# Fitting a minibinder to the N-terminal face of an epimerase

The binder covered a surface formed by the target's N-terminal helix and the neighboring strands and loops, a largely hydrophobic patch with some polar groups. The target was L-ribulose-5-phosphate 4-epimerase from Lachnospiraceae, and the binder was an 80-residue minibinder that met it with helices 2 and 4.

Target sequence: MYLEFLEVKNAYIKASRRAFACGLAAASGGNISARIPGSGYMLIKPSGITLGDADEDNLLITDLEGTVIEGVRKPTKETILHGGIYRKMPEVGGIVHAHPLYSLMCANCFDLLPLVTKQMKQITDSPVPICKLKSLTVEQEGMEEIYRSLEQINRPCGFLLEEHGVVAFAKNVIEAEYIAELIEENARVYWNMKLMERGGAN

Starting binder: GMTREEAEALVADESIPADARFPELLYNFEVAMLEGGPEEDSEEMIEGLRRLLPEVSPSFKPLAEMFLEKSVEEYRRRRQ

The two are predicted to dock like this:
Amino acid sequence: MYLEFLEVKNAYIKASRRAFACGLAAASGGNISARIPGSGYMLIKPSGITLGDADEDNLLITDLEGTVIEGVRKPTKETILHGGIYRKMPEVGGIVHAHPLYSLMCANCFDLLPLVTKQMKQITDSPVPICKLKSLTVEQEGMEEIYRSLEQINRPCGFLLEEHGVVAFAKNVIEAEYIAELIEENARVYWNMKLMERGGAN
Amino acid sequence: GMTREEAEALVADESIPADARFPELLYNFEVAMLEGGPEEDSEEMIEGLRRLLPEVSPSFKPLAEMFLEKSVEEYRRRRQ
Repeated sequence: MYLEFLEVKNAYIKASRRAFACGLAAASGGNISARIPGSGYMLIKPSGITLGDADEDNLLITDLEGTVIEGVRKPTKETILHGGIYRKMPEVGGIVHAHPLYSLMCANCFDLLPLVTKQMKQITDSPVPICKLKSLTVEQEGMEEIYRSLEQINRPCGFLLEEHGVVAFAKNVIEAEYIAELIEENARVYWNMKLMERGGAN
Repeated sequence: GMTREEAEALVADESIPADARFPELLYNFEVAMLEGGPEEDSEEMIEGLRRLLPEVSPSFKPLAEMFLEKSVEEYRRRRQ
């Protein structure tokens, strides 16, 4: 319904701007989407702008395959990632993908990200999986690897991609953005715990 | 809620672009549907939305059409 779309639109703009302002995304990096309820459509980041640029004048609506319904720009190159998650997980209403430093470092160095913060333990009871895909651009075969990892997780909220970044998802895009921030905070704590262990027991 | 007369006035107000009139009328139609407003007011809003639909910009029209279809479907369902 249209009233729900208005709420989703406002939430999408707010979450996109927040992700940029808090440093989850730099330059034109990162992408974000929100499911439009009761439809096969999503709001999704256009190519060529920053997450901080989001406003009512540059919105892009596609189907879950990335076919543009509304807007003039091309969608992010990662529409398969977003559309795939929405098709697989009907309860997901928002997705944030970004390249923050500690998530990236953990994705490159470990096989999973343990929960080491109280806030993450309140969101989920399983480590954040780390997917090691053949391509930096997520394609259909990469999606199958992601699905396999997520199917083994109780209450999944996101995953890391080796050499790429974080993907966070939730029932709406505001919560997905919060989860992306919290995964990055957890990654920062965990990285420093591991660094202390390598530096010795002093 | 928006009355039948207010809906007619909004539809006729060419000082406001159709891309703005259509969403405002749709908003009020959905509010009326949720609040259980008079059937005559709701039916006038539906007719107004159908008259405005050809006037919206080509880029907005597919989205406008989808929302109208879904809102009318839900309205009819609630009145059965």

The structures were predicted, and every judgment about binding was drawn from them, with nothing measured. Each design was made from the best design so far. Target residues are labeled as such below, and all others belong to the binder.

## The rim and the approach to target Tyr2

The first design carried Phe60→Met, at a helix 4 position that only grazed target Glu70. It was a poorer predicted binder than the start. The variant could not be placed reliably on the target, and so faint an original contact did not explain the loss.

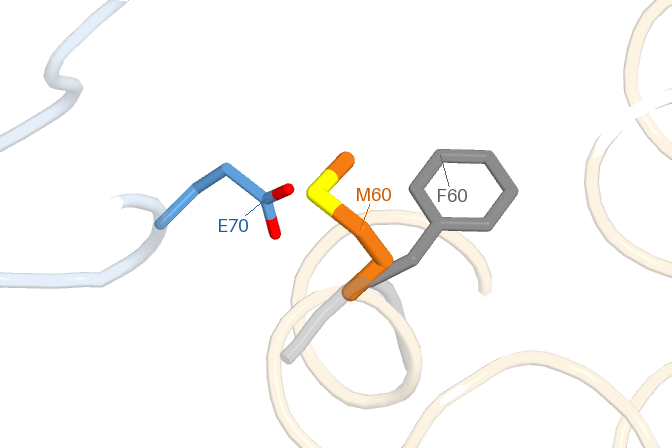
Phe60→Met overlaid on the earlier pose, with the old side chain gray, the new one orange and target Glu70 blue. In every panel, a dashed line is a polar contact in that particular model; only those that persist from model to model count as bonds in the text.

Asp19→Asn/Leu26→Ala altered helix 2, where Asp19 had no lasting target contact and Leu26 rested on target Tyr2. Predicted affinity decreased sharply, and no dependable binding arrangement emerged. Alanine may have been too short to cover the tyrosine ring, although the two mutations were not separated.

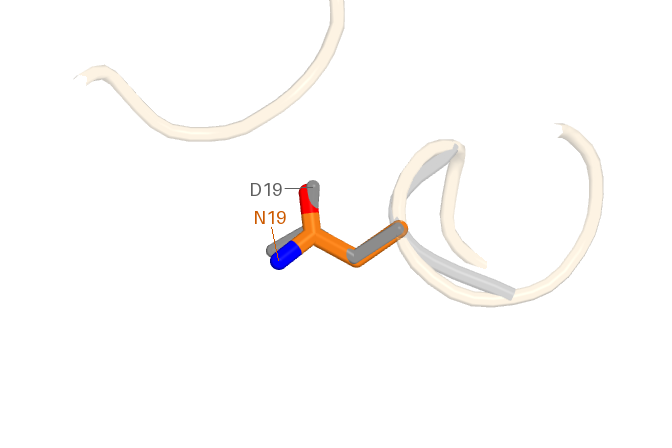
Asp19→Asn overlaid on the earlier pose, with no target residue near enough to draw.

In Ser59→Val/Glu74→Met, the serine had brushed target Ile69, while the glutamate had no regular partner on the target. The design came out behind in the prediction, with its placement uncertain. Branched valine may have fitted the rim poorly, but either mutation could have been responsible.

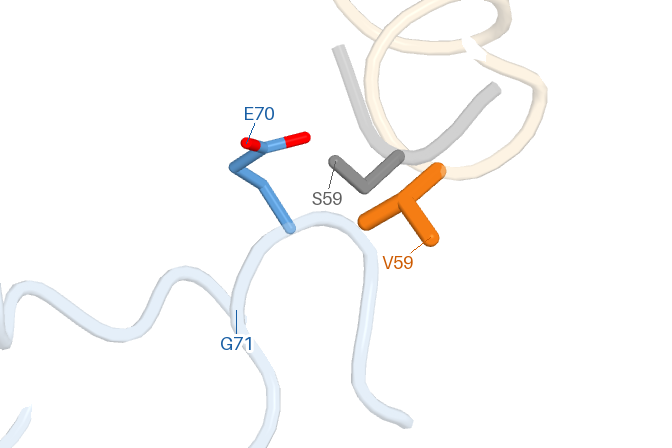
Ser59→Val with target Glu70 and Gly71.

## The target's N-terminal helix

Met33→Ile/Phe67→Val paired a position lacking steady contact with one whose ring nestled among target Met1, Tyr2, Phe5 and Ile36. Predicted affinity was much lower, and the complex was poorly defined. Valine probably could not fill the ring's space, though an effect of Ile33 remained possible.

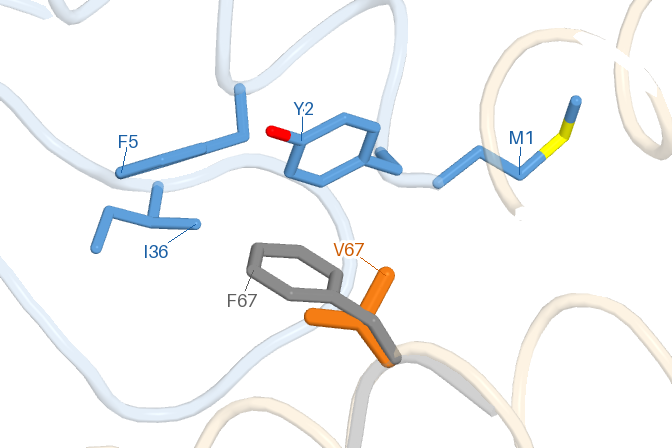
Phe67→Val overlaid on the earlier pose, with target Met1, Tyr2, Phe5 and Ile36.

Next came Pro23→Asp/Glu30→Gln. Pro23 had skimmed target Tyr2, whereas Glu30 lay against target Met1, Tyr2 and Leu3 and hydrogen-bonded to the backbone of the latter two. The pair was expected to hurt badly, and it gave no trustworthy pose. Exposed backbone NH groups at the start of a helix suit a negative carboxylate, so neutral glutamine may have been a weaker partner. Asp23 may also have contributed.

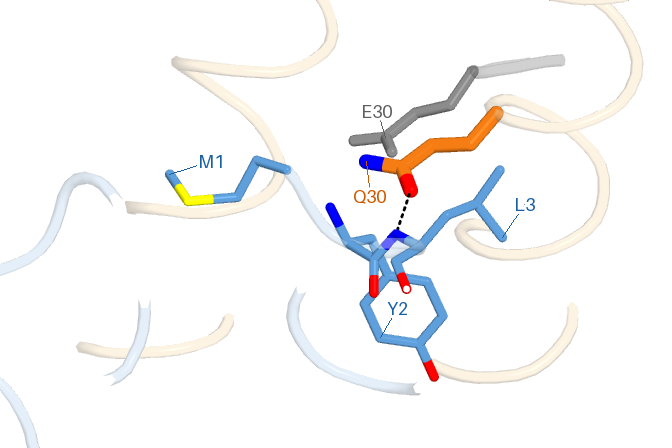
Glu30→Gln with target Met1, Tyr2 and Leu3.

Glu30→Arg changed that backbone-binding glutamate alone. The result was a far poorer predicted binder with no settled position on the target. This isolated the importance of position 30: arginine is positive and donates hydrogen bonds, which likely mismatched a site needing an acceptor.

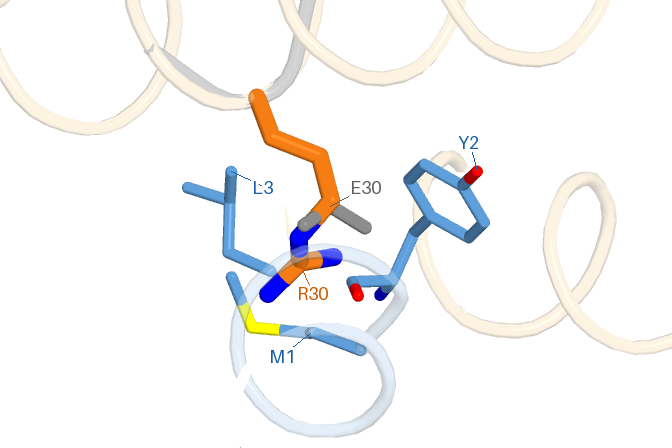
Glu30→Arg overlaid on the earlier pose, with target Met1, Tyr2 and Leu3.

Glu30→Met/Pro62→Tyr replaced the same glutamate along with a proline that made no consistent target contact. Predicted affinity decreased greatly, leaving the new contacts unclear. Methionine has a similar reach but no carboxylate, suggesting that packing could not replace the hydrogen bonds, although Tyr62 confounded the comparison.

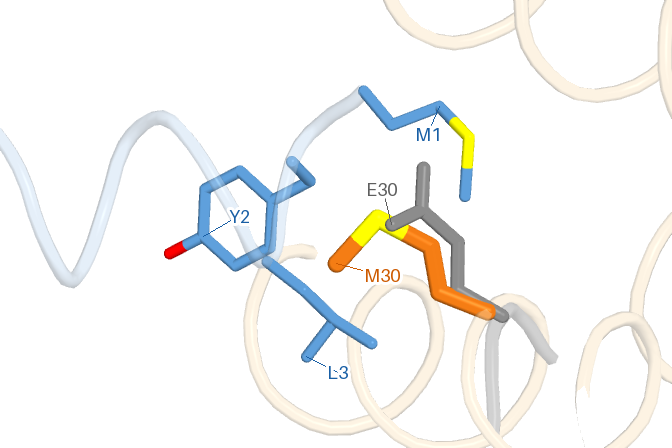
Glu30→Met overlaid on the earlier pose, with target Met1, Tyr2 and Leu3.

Leu34→Phe/Phe67→Ile changed the leucine touching target Leu3 and the ring beside target Met1, Tyr2, Phe5 and Ile36. The design came out far behind in the prediction and lacked a credible pose. Losing the ring at 67, crowding at 34, or both could have accounted for this.

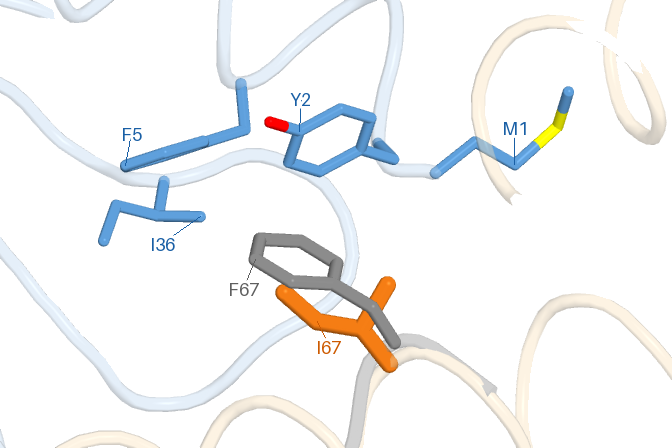
Phe67→Ile overlaid on the earlier pose, with target Met1, Tyr2, Phe5 and Ile36.

Leu26→Ile, still on the starting sequence, exchanged the leucine against target Tyr2 for its isomer. Predicted affinity increased, making this the best design so far. Ile26 still met target Tyr2, while Phe67 lost touch with target Ile36. The shifted branch may have fitted the tyrosine better, but the contacts offered no clear explanation.

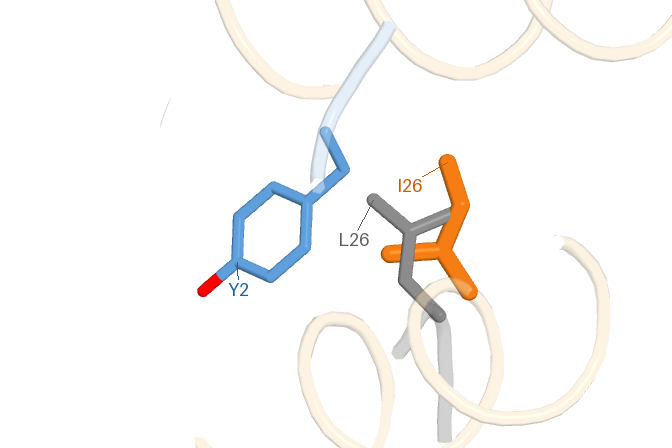
Leu26→Ile with target Tyr2.

## From target Tyr2 to the Ile69–Glu70 loop

With Ile26 in place, Pro23→His/Met66→Leu changed the proline lightly touching target Tyr2 and the methionine lying on target Ser39 and Tyr41. This was a much better predicted binder, and both mutations were carried forward.

His23 pressed against target Tyr2 and hydrogen-bonded to both it and target Glu70. Leu66 kept target Ser39 but lost target Tyr41, and Ser59 gained packing and a backbone hydrogen bond with target Ile69. Histidine can donate and accept hydrogen bonds, so its bridge between helix and loop plausibly drove the gain, though its share was not isolated from that of Leu66.

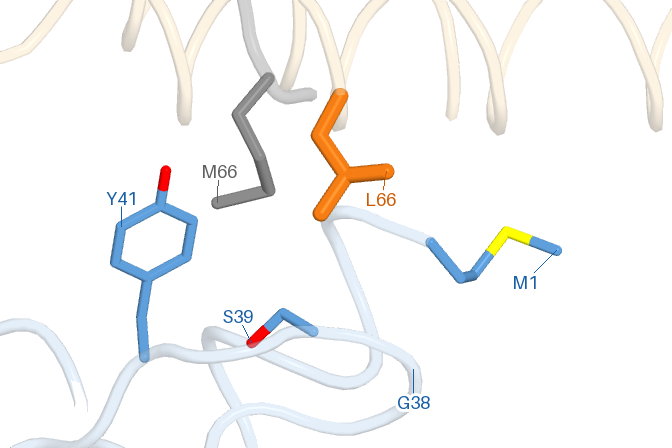
Met66→Leu with target Met1, Gly38, Ser39 and Tyr41.

Phe60→Pro/Glu74→Met replaced a ring in glancing contact with target Ile69 and Glu70, plus the unengaged glutamate. Predicted affinity was far lower than for the best design so far. Pro60 touched target Glu70, Met74 found no steady partner and Leu66 reached target Tyr41, but His23 lost its hydrogen bonds. Proline may have distorted helix 4 and disturbed the bridge indirectly, though Met74 could not be excluded.

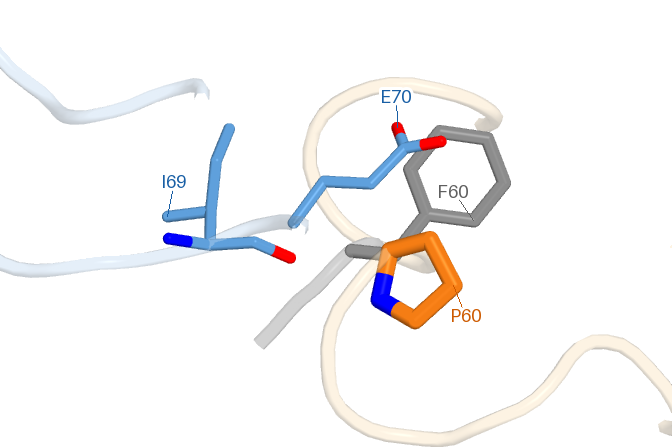
Phe60→Pro with target Ile69 and Glu70.

His23→Glu/Ile26→Leu changed the bridging histidine and restored the original leucine beside target Tyr2. Together they were expected to hurt. Both new residues touched target Tyr2, but the bridge's hydrogen bonds vanished. Ser59 and Leu63 also lost packing against target Ile69, and Leu63 left target Ile61. Glutamate was probably a poor neighbor for acidic target Glu70, and leucine had already trailed isoleucine at 26.

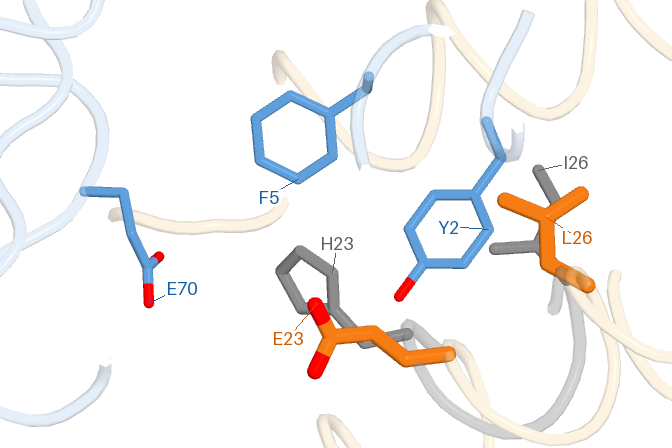
His23→Glu/Ile26→Leu with target Tyr2, Phe5 and Glu70.

Ile26→Tyr/Glu30→Tyr put aromatic rings where isoleucine had met target Tyr2 and glutamate had bonded to the backbone of target Tyr2 and Leu3. Predicted affinity decreased steeply, and no convincing complex was obtained. The missing carboxylate and the added bulk were both plausible causes.

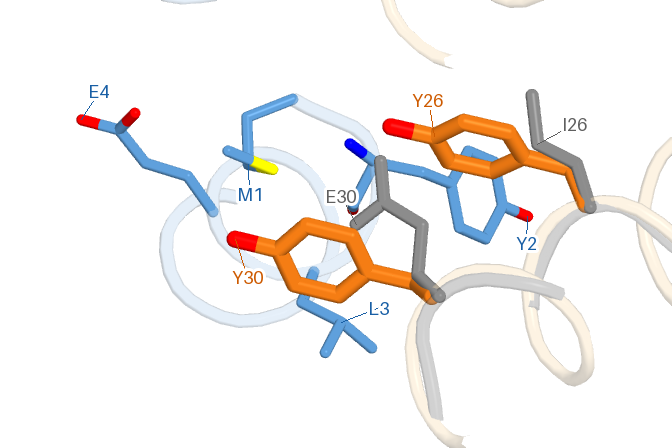
Ile26→Tyr/Glu30→Tyr overlaid on the earlier pose, with target Met1, Tyr2, Leu3 and Glu4.

Asp19→Asn/Ser59→Ala involved an aspartate that now sat near the like charge of target Glu70, and the serine that touched target Ile69 and bonded to its backbone. The design came out ahead in the prediction, and both mutations were kept. Asn19 hydrogen-bonded to target Glu70, Ala59 stayed against target Ile69 without the hydrogen bond, and Phe60 settled onto both target residues.

Turning repulsion into a hydrogen bond probably helped, although alanine may have contributed. Asn19 had fared badly alongside Ala26, which pointed toward Ala26 as the earlier problem, with the caveat that the surrounding sequence had since changed.

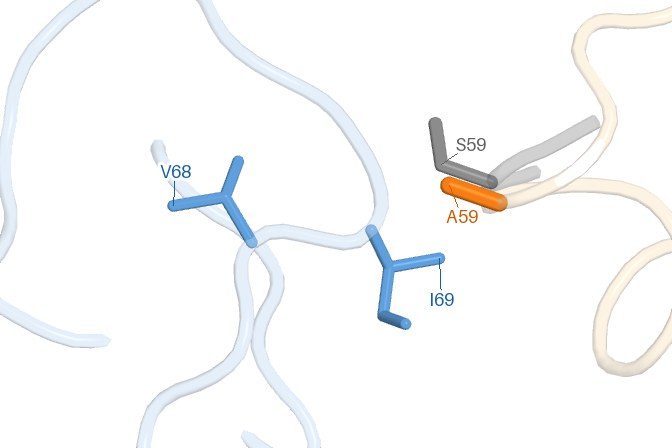
Ser59→Ala with target Val68 and Ile69.

## The aromatic contacts of helix 4

Phe67→Leu changed only the ring lying against target Met1, Tyr2 and Phe5. Predicted affinity was much lower. Leucine kept target Met1 and Tyr2 but no longer reached target Phe5. Together with the valine and isoleucine designs, this suggested that the site needed the length and flat face of a ring as well as hydrophobicity.

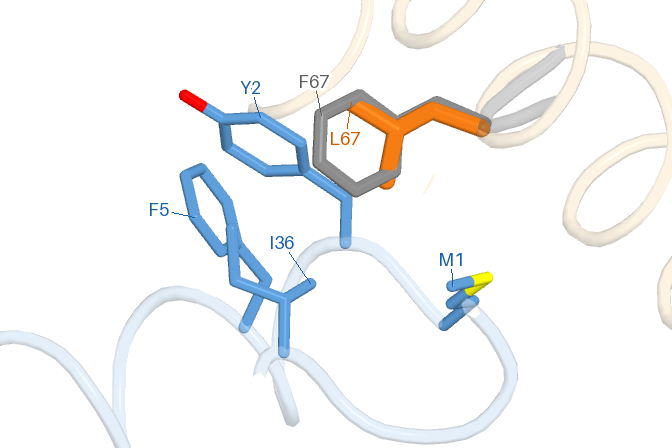
Phe67→Leu with target Met1, Tyr2, Phe5 and Ile36.

Ile26→Gln/Phe60→Trp altered the residue on target Tyr2 and the ring on target Ile69 and Glu70. The design came out far behind in the prediction. Both replacements kept those partners, but Tyr27 lost target Tyr2, and Glu30 lost hydrogen bonds to the backbone of target Met1 and Tyr2. Polar glutamine or bulky tryptophan may have shifted helix 2 against the target.

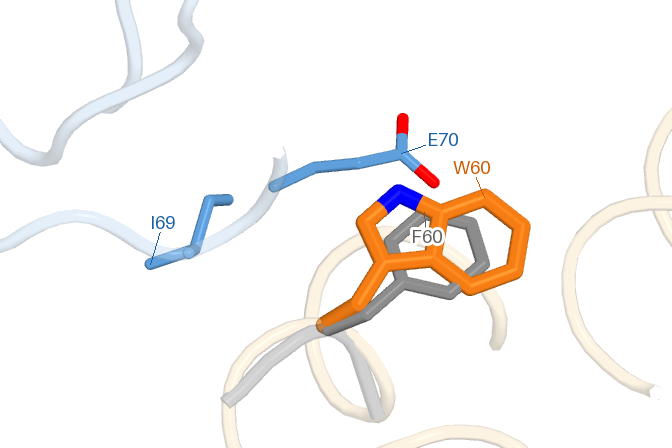
Phe60→Trp with target Ile69 and Glu70.

## The interface as a whole

The best design overall carried Asp19→Asn/Pro23→His/Leu26→Ile/Ser59→Ala/Met66→Leu. It was a far better predicted binder than the start, with a confidently modelled interface.

Final binder: GMTREEAEALVADESIPANARFHELIYNFEVAMLEGGPEEDSEEMIEGLRRLLPEVSPAFKPLAELFLEKSVEEYRRRRQ

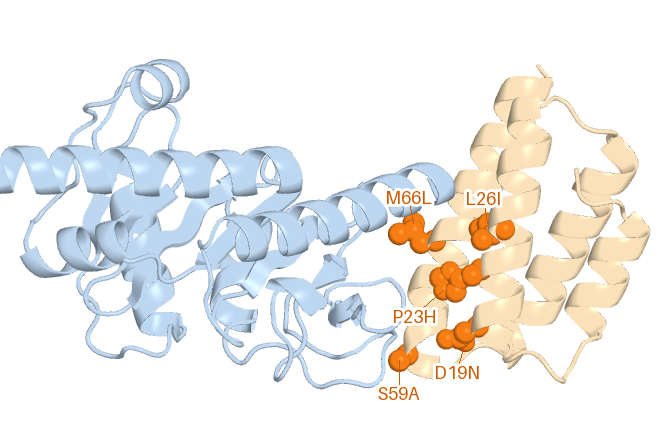
The final complex, with the target pale blue, the binder pale orange and side chains differing from the start as orange spheres.

The predictions favored a binder that held the target's N-terminal helix with a carboxylate at 30, accepting backbone hydrogen bonds, and a phenylalanine at 67, reaching target Phe5. Isoleucine was preferred at 26 against target Tyr2. Tyr27, Leu34, Leu63 and Leu66 completed the hydrophobic surface, although their individual contributions were not tested.

Toward target Ile69 and Glu70, the predictions favored hydrogen-bonding His23 and Asn19 and a small alanine at 59, each supported only by paired mutations, along with phenylalanine at 60. They argued against acidic side chains near target Glu70, loss of the carboxylate at 30, aliphatic replacements at 67, and methionine at 60. With less certainty, they also disfavored tiny, polar or bulky residues at 26 and proline or tryptophan at 60.